# Side-chain changes in a minibinder designed against ribosomal protein L29

The target is the 50S ribosomal protein L29 from Bacillaceae, or possibly one domain of it. The site lies along two helical stretches, where leucines, methionines and glycines are interspersed with polar and charged residues, many of them arginines.

Target sequence: MKHNLSLMEQNTLSRLRREEQSLQLQLDSLGRRLHFLRRIKQTYSDRHTHDHYQKKMGDVLREMQHLHRKLMMNRSKQEAISGAEPVKEEA

Starting sequence of the 64-residue minibinder: MEEEEEEERGRGRRRRSLEELLEEYLASVAEVERARRSGNKEAAAEAEKRMSKALKEIYELFFS

Backbone model:
């Protein structure tokens, strides 16, 4: 059976897929940055450097959480458009 | 269910560090990308659940 997606739904789905890809790339980049900042913080033991990079890591992690929530909402919207199976339809 | 019980047993042995959780997070992100490129929706969904769980644990560990 083929899908009953309207042209408007197809257009919206296409936009959501592009946004999803962009979000995943940003999350990957932020995760690598967080890893890098942690390694710097571990390498230097003085208190000023530790506090400085701890704060930077916190900012990165907040951004990651924000983008992650956007990604989850994006996936939910795609599931609602492309089919009625996302949650629990079997039973 | 079995996974949850095994995870609890494993936790009693050694707690995961932020670095280990970050490695799991990054591996999960790569797995989602790989699964989606190959059209494996089920693998992508599973990897996404691991990604979400790891990030949540990282956040709680860092800010708690």
């Amino acid at each position: 059976m083929k899908h009953n997606l309207s042209l408007m739904e197809q257009n919206t789905l296409s936009r959501l897929r592009r946004e999803e890809q962009s979000l995943q790339l940003q999350l990957d980049s932020l995760g690598r940055r967080l890893h890098f900042l942690r390694r710097i913080k571990q390498t230097y033991s003085d208190r000023h450097t530790h506090d400085h990079y701890q704060k930077k890591m916190g900012d990165v992690l907040r951004e990651m959480q924000h983008l992650h929530r956007k990604l989850m909402m994006n996936r939910s919207k795609q599931e609602a458009i492309s089919g009625a199976e996302p949650v629990k339809e079997e039973a | 269910m079995e996974e949850e019980e095994e995870e609890e047993r494993g936790r009693g042995r050694r707690r995961r560090s932020l670095e280990e959780l970050l490695e799991e997070y990054l591996a999960s992100v790569a797995e989602v990308e790989r699964a989606r490129r190959s059209g494996n929706k089920e693998a992508a969904a599973e990897a996404e659940k691991r990604m979400s769980k790891a990030l949540k644990e990282i956040y709680e560990l860092f800010f708690s």

All structures and effects described here are predictions from models, and none has been checked by experiment.

The binder meets the target through its second and third helices. Each variant is made from and compared with the working design, the best design up to that point, which is initially the starting sequence. Changes are always made in the binder.

## The end of helix 3 and the contacts with target arginines

The first variant has tryptophan in place of Ile58 and aspartate in place of Phe63. Both original residues lie in helix 3 against target Leu61, and Phe63 also covers target Gly58. The pair is predicted to impair binding severely. The binder can no longer be placed reliably, so new contacts cannot be assigned. Crowding by the large indole or a charge on a nonpolar patch could each be responsible.

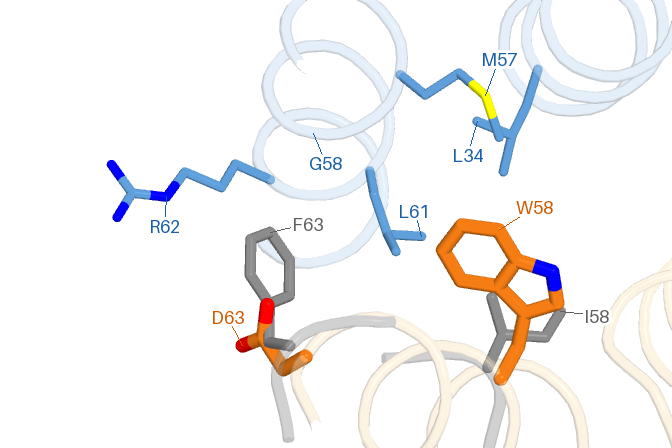
Tryptophan in place of Ile58 and aspartate in place of Phe63, superposed on the earlier design's pose, with old side chains gray, new ones orange, and target Leu34, Met57, Gly58, Leu61 and Arg62 blue. The close-ups each come from a single predicted structure, whose polar contacts are dashed; some don't hold up in repeat predictions, and the text doesn't count them.

Glutamate in place of Phe63 alters the same contact, now with alanine in place of Leu18, a helix 2 residue that rests on target Arg38. Predicted binding is again much impaired, and no dependable arrangement of the complex emerges. Both changes remove nonpolar surface, which may loosen two separate contacts at once.

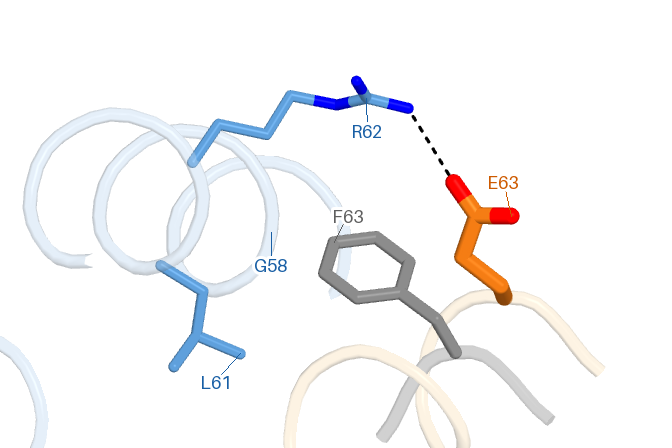
Glutamate in place of Phe63, beside target Gly58, Leu61 and Arg62.

Valine in place of Leu18, with no other change, isolates the contact with target Arg38. It is predicted to impair binding. Valine only grazes the arginine, suggesting that leucine's extra reach is needed to lie along its side chain.

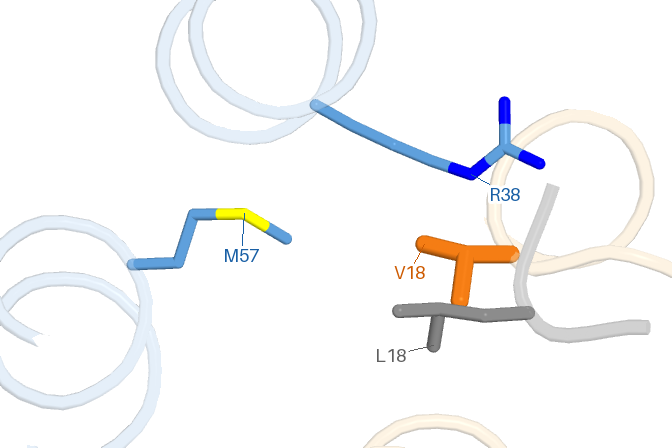
Valine in place of Leu18, with target Arg38 and Met57.

In helix 3, binder Glu48 touches target Met72 and forms a salt bridge with target Arg75. Glutamine in place of Glu48 is combined with serine in place of Phe63, the ring over target Gly58 and Leu61. Together they impair predicted binding. Glutamine keeps both neighbours but trades the salt bridge for a hydrogen bond, while serine makes no lasting contact. Either the lost charge pair or the lost ring could account for the decline.

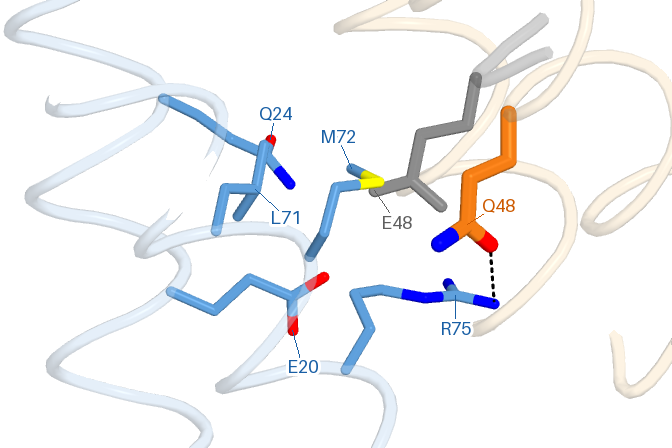
Glutamine in place of Glu48, near target Glu20, Met72 and Arg75.

Asparagine in place of Leu18 and aspartate in place of Glu48 alter the partners of target Arg38 and Arg75, respectively. The model predicts a large impairment of binding and leaves the binder's position uncertain. Asparagine is a polar substitute for a packing residue, and aspartate keeps the charge on a shorter arm, so both contacts may suffer.

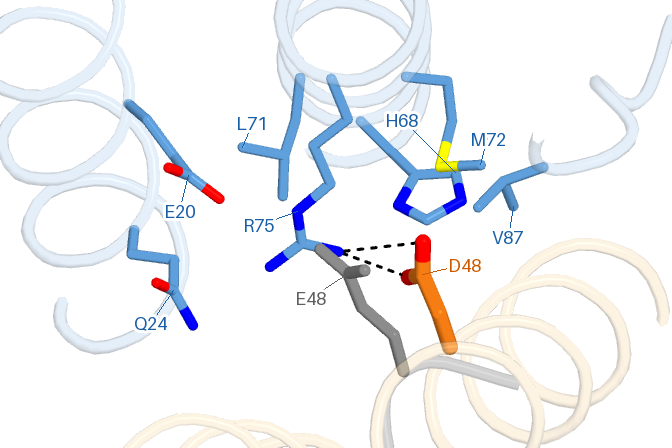
Aspartate in place of Glu48, with target residues including His68, Met72 and Arg75.

## The helix faces opposite target Gln24 and Gln65

The next variant carries arginine in place of Glu33, which only brushes target Gln24, and arginine in place of Lys49, which has no stable partner on the target. These changes are predicted to improve binding, and both enter the working design. Binder Arg33 now lies against target Gln24 and Leu25, whereas binder Arg49 remains free. The longer side chain at position 33 plausibly extends the packing of helix 2, although neither change is tested alone.

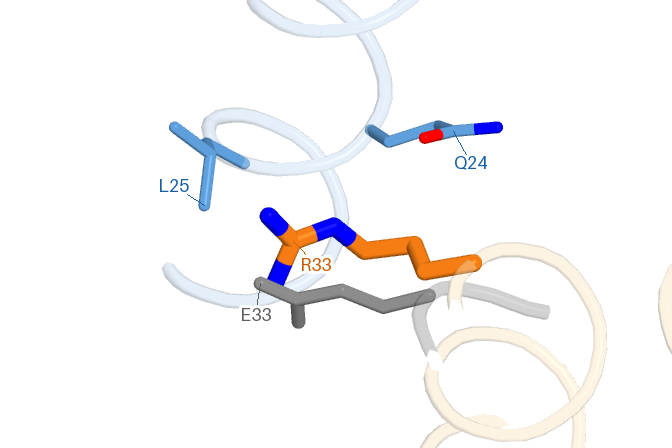
Arginine in place of Glu33, with target Gln24 and Leu25.

Binder Leu55 sits among target Met64, Gln65 and His68, and binder Tyr59 meets target Leu61 and Gln65. With methionine in place of Leu55 and phenylalanine in place of Tyr59, predicted binding is essentially unchanged, and neither change is kept. The existing contacts persist, and Phe59 adds target Arg62. Elsewhere, binder Leu22 reaches target Gly31, binder Met51 reaches target Leu71, and binder Tyr25 hydrogen-bonds to target His68. This surface appears to accept similar nonpolar side chains, but the additional contacts bring no clear benefit.

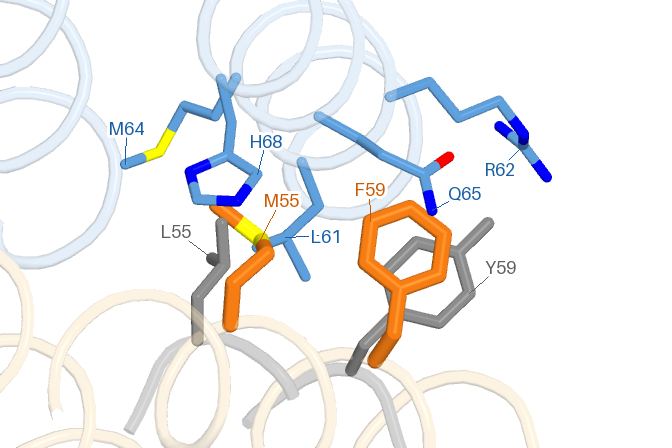
Methionine in place of Leu55 and phenylalanine in place of Tyr59, with target Leu61, Arg62, Met64, Gln65 and His68.

## The surfaces around target Gly31 and Gly58

Alanine in place of Val29 is paired with leucine in place of Phe62. The valine lightly touches target Gln24 and Asp28, while the phenylalanine spans target Gln54, Met57, Gly58 and Leu61. Binding is predicted to be greatly impaired, with no well-defined placement of the binder. Leucine may be unable to cover the surface that a flat ring covers, though the smaller residue at position 29 could also contribute.

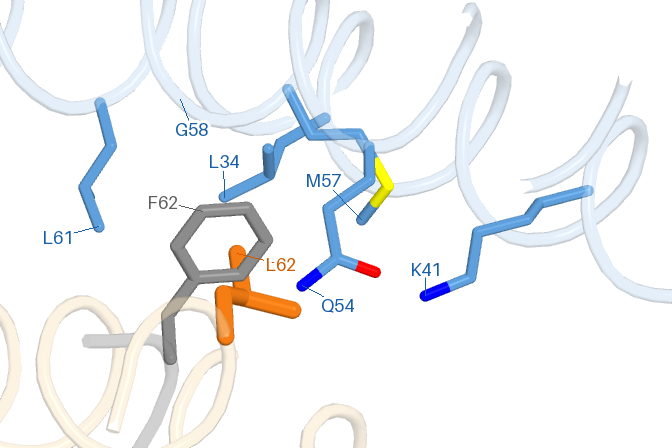
Leucine in place of Phe62, with target residues including Gln54, Met57, Gly58 and Leu61.

Another variant has threonine in place of Glu23, which makes no consistent target contact, and asparagine in place of Phe63, which in the working design lies on target Gly58, Leu61 and Arg62. This combination strongly impairs predicted binding. Neither new residue engages the target, and binder Leu26 loses its contact with target Gly31. The missing ring is the likelier cause, since position 23 has no contact to lose.

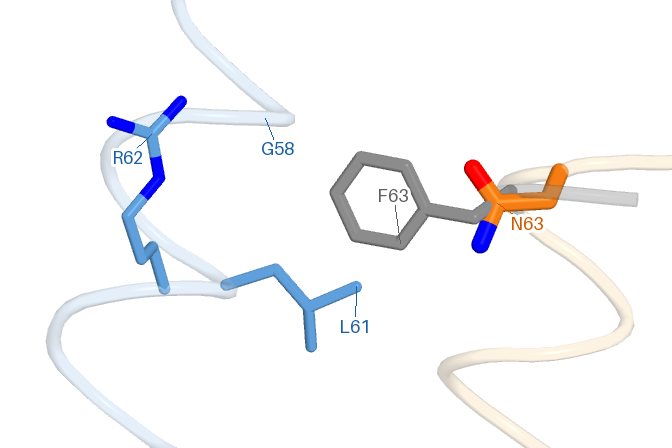
Asparagine in place of Phe63, with target Gly58, Leu61 and Arg62.

Binder Leu26 lies across target Asp28, Gly31 and Arg32, much as binder Phe63 lies over target Gly58. Phenylalanine in place of Leu26, together with tyrosine in place of Phe63, is predicted to impair binding sharply. Phe26 retains target Asp28 and Gly31 but not Arg32, and Tyr63 only skims target Gly58 and Arg62. Because glycine lets a neighbouring helix approach closely, added bulk may be hard to accommodate at either site.

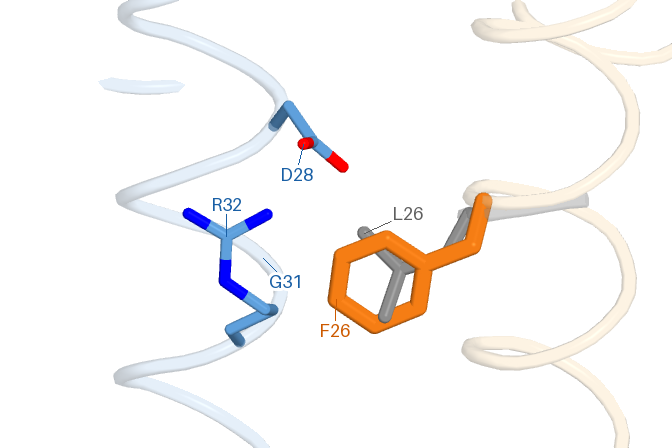
Phenylalanine in place of Leu26, with target Asp28, Gly31 and Arg32.

Phenylalanine in place of Leu26 then appears alone, over the same patch around target Gly31. By itself it greatly impairs modelled binding. The ring touches target Leu27, Asp28 and Gly31, and nearby contacts rearrange: binder Tyr25 leaves target Met64 for His68, binder Arg33 loses target Gln24, and binder Val32 gains target Arg75. The larger side chain seems to shift how helix 2 sits. This also leaves the separate cost of Tyr63 in the preceding variant unknown.

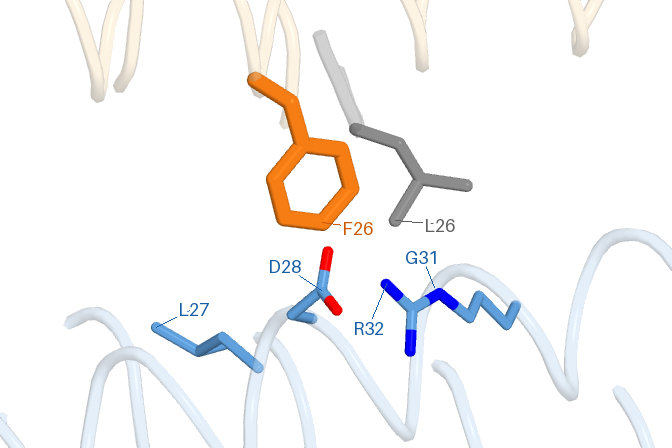
Phenylalanine in place of Leu26, with target Leu27, Asp28, Gly31 and Arg32.

Isoleucine in place of Phe63 offers a different hydrophobic side chain to target Gly58, Leu61 and Arg62. A severe impairment of binding is predicted. Isoleucine holds none of these contacts steadily. Hydrophobicity alone therefore seems insufficient, and the position probably needs the reach and flat face of the phenyl ring.

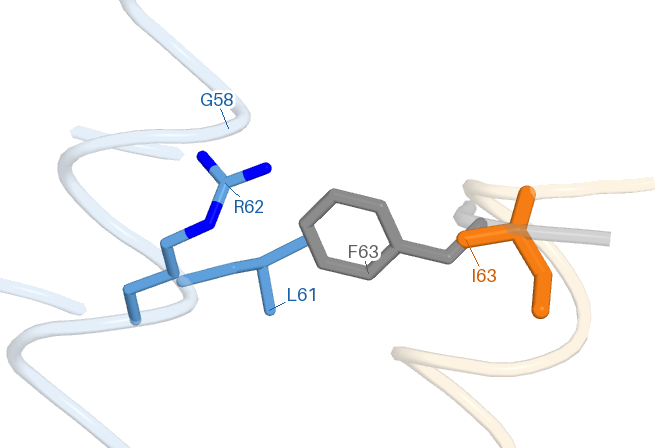
Isoleucine in place of Phe63, with target Gly58, Leu61 and Arg62.

Isoleucine in place of Leu22, which contacts target Leu34 and His35, accompanies lysine in place of Phe62, the ring between target Gln54 and Leu61. The variant is predicted to impair binding heavily. Ile22 keeps both partners. Lys62 touches target Gln54, Met57 and Leu61 and hydrogen-bonds to the Gln54 backbone, but leaves Gly58 uncovered. Binder Tyr25 gains contact with target Gly31 and a hydrogen bond to the backbone of target Leu27. The new bonds apparently cannot offset the lost ring, the altered branching at position 22, or both.

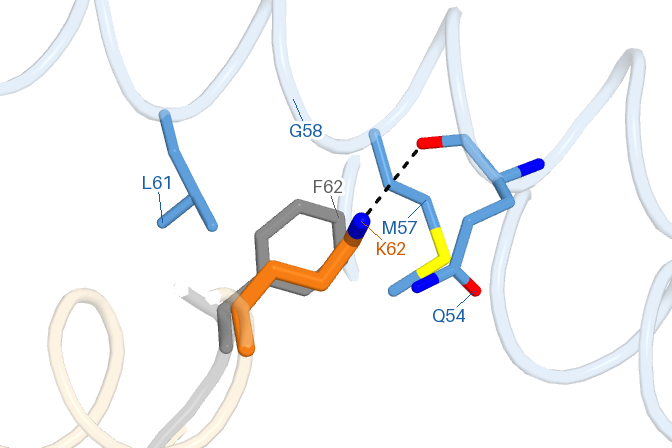
Lysine in place of Phe62, with target Gln54, Met57, Gly58 and Leu61.

## The centre of the interface and its margins

Glutamate in place of Leu55 changes the residue seated among target Met64, Gln65 and His68. Predicted binding is drastically impaired, and the model settles on no trustworthy complex. Burying a carboxylate here probably costs too much in lost hydration, which fits the earlier tolerance of nonpolar methionine.

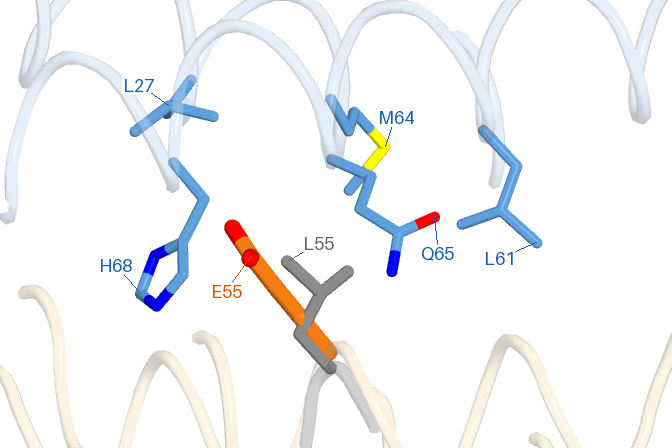
Glutamate in place of Leu55, superposed on the earlier design's pose, with target Leu27, Leu61, Met64, Gln65 and His68.

Two helix 2 side chains are shortened by alanine in place of Leu22 and alanine in place of Arg36. The leucine rests on target Leu34 and His35, and the arginine forms a salt bridge with target Glu20 while lying against the like-charged target Arg75. The changes are expected to impair binding greatly. No reliable binding geometry remains, so the effect of lost packing cannot be separated from that of the lost salt bridge.

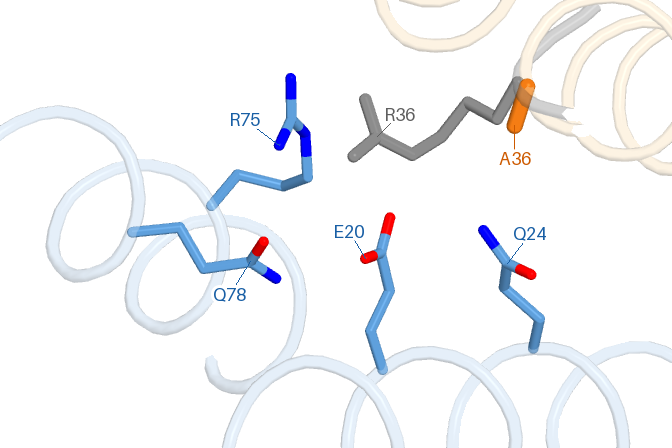
Alanine in place of Arg36, superposed on the earlier design's pose, with target Glu20, Gln24, Arg75 and Gln78.

In helix 3, valine in place of Tyr59 affects contacts with target Leu61 and Gln65, and histidine in place of Phe62 affects those with target Gln54, Met57, Gly58 and Leu61. The pair is predicted to impair binding. Val59 reaches only target Gln65. His62 loses target Gly58 but keeps the other three neighbours and forms backbone hydrogen bonds with target Gln54. The decline is milder than in the variants with leucine or lysine here, perhaps because histidine preserves a flat ring, although the accompanying changes differ.

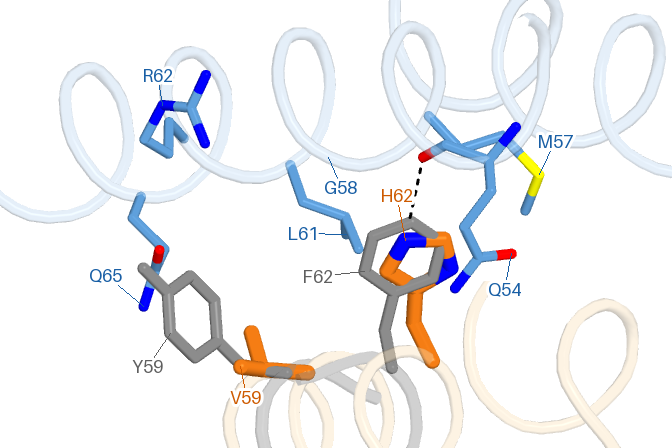
Histidine in place of Phe62 and valine in place of Tyr59, with target Gln54, Met57, Gly58, Leu61, Arg62 and Gln65.

Arginine in place of Glu42 reverses a charge at a helix 3 position that has no persistent target contact. It is predicted to improve binding and joins the working design. The arginine has no steady partner either, so contacts do not explain the gain.

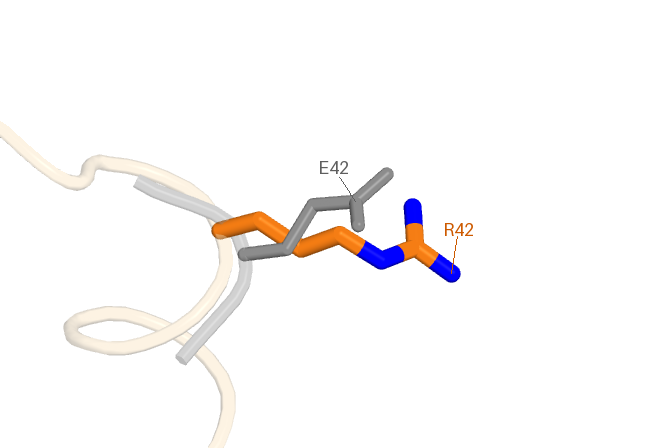
Arginine in place of Glu42, with no target residue near enough to be drawn.

Asparagine in place of Phe62 is a single change at the patch formed by target Gln54, Met57, Gly58 and Leu61. It profoundly impairs computed binding, and the binder's location becomes unclear. In keeping with the other variants at this position, a small polar amide seems unable to stand in for a broad nonpolar ring.

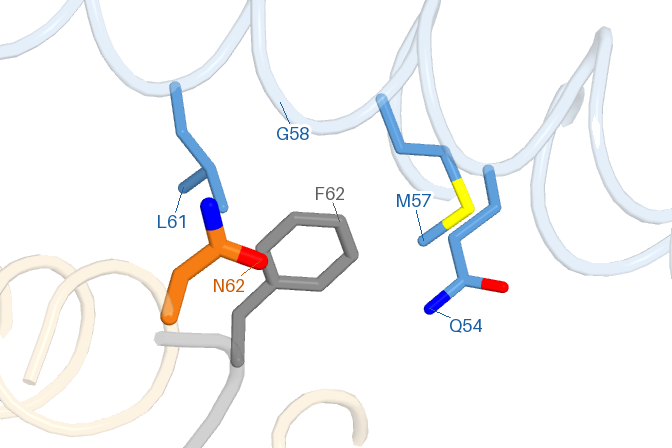
Asparagine in place of Phe62, with target Gln54, Met57, Gly58 and Leu61.

Phenylalanine in place of Tyr25, which leans on target Met64, comes with arginine in place of Glu46, which lacks a regular target contact. The model predicts improved binding, and both changes are kept. Phe25 touches target Leu27 as well as Met64, while Arg46 stays unengaged. Removing the hydroxyl may let the ring settle between these nonpolar residues, but the charge reversal could also contribute.

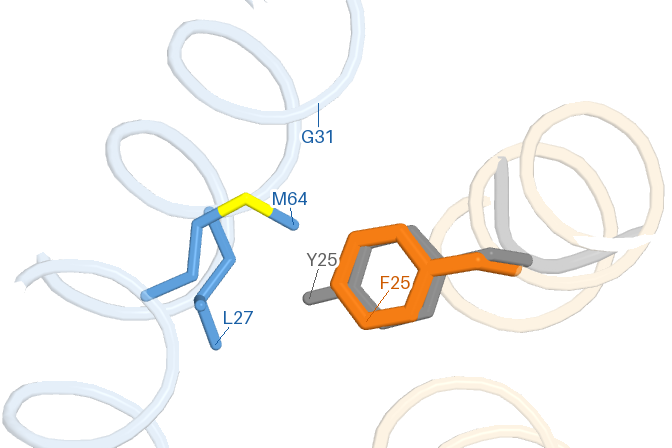
Phenylalanine in place of Tyr25, with target Leu27, Gly31 and Met64.

## The interface as a whole

The best design overall has phenylalanine in place of Tyr25 and arginine in place of each of Glu33, Glu42, Glu46 and Lys49. Together these changes are predicted to improve binding greatly over the start, and the interface is modelled with confidence.

Final sequence: MEEEEEEERGRGRRRRSLEELLEEFLASVAEVRRARRSGNKRAAARAERRMSKALKEIYELFFS

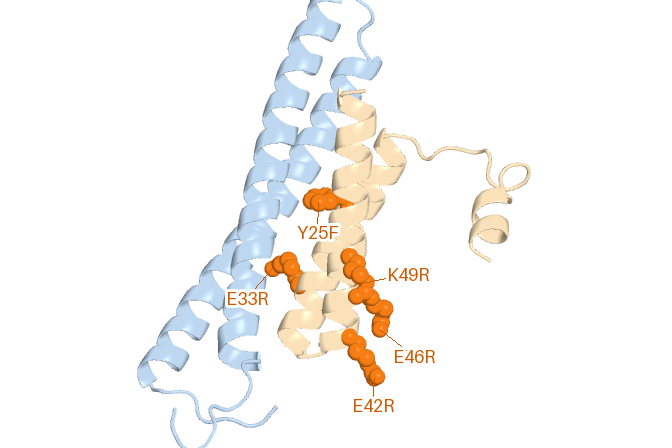
The whole final complex, with the target pale blue, the binder pale orange, and side chains that differ from the start shown as orange spheres.

The predictions favor a closely fitted nonpolar face across both binder helices. On helix 3, they call for Phe62 and Phe63 over target Gly58 and Leu61, with Ile58 and an aromatic residue at position 59 alongside, and leucine or a similar side chain at position 55 against target Met64. On helix 2, they favor Leu18 on target Arg38, Leu22 on target Leu34 and His35, Phe25 between target Leu27 and Met64, and Leu26 over target Gly31.

Around this face, the favored design keeps salt bridges from binder Arg36 to target Glu20 and from binder Glu48 to target Arg75, and sets binder Arg33 against target Gln24 and Leu25, although the evidence for each comes from paired changes. Arginine is also preferred to glutamate at binder position 42, outside the contact surface. The predictions argue against replacing either phenylalanine at the end of helix 3, placing an acid at position 55, shortening Leu18, or putting a bulky ring at position 26, even when a change adds contacts elsewhere.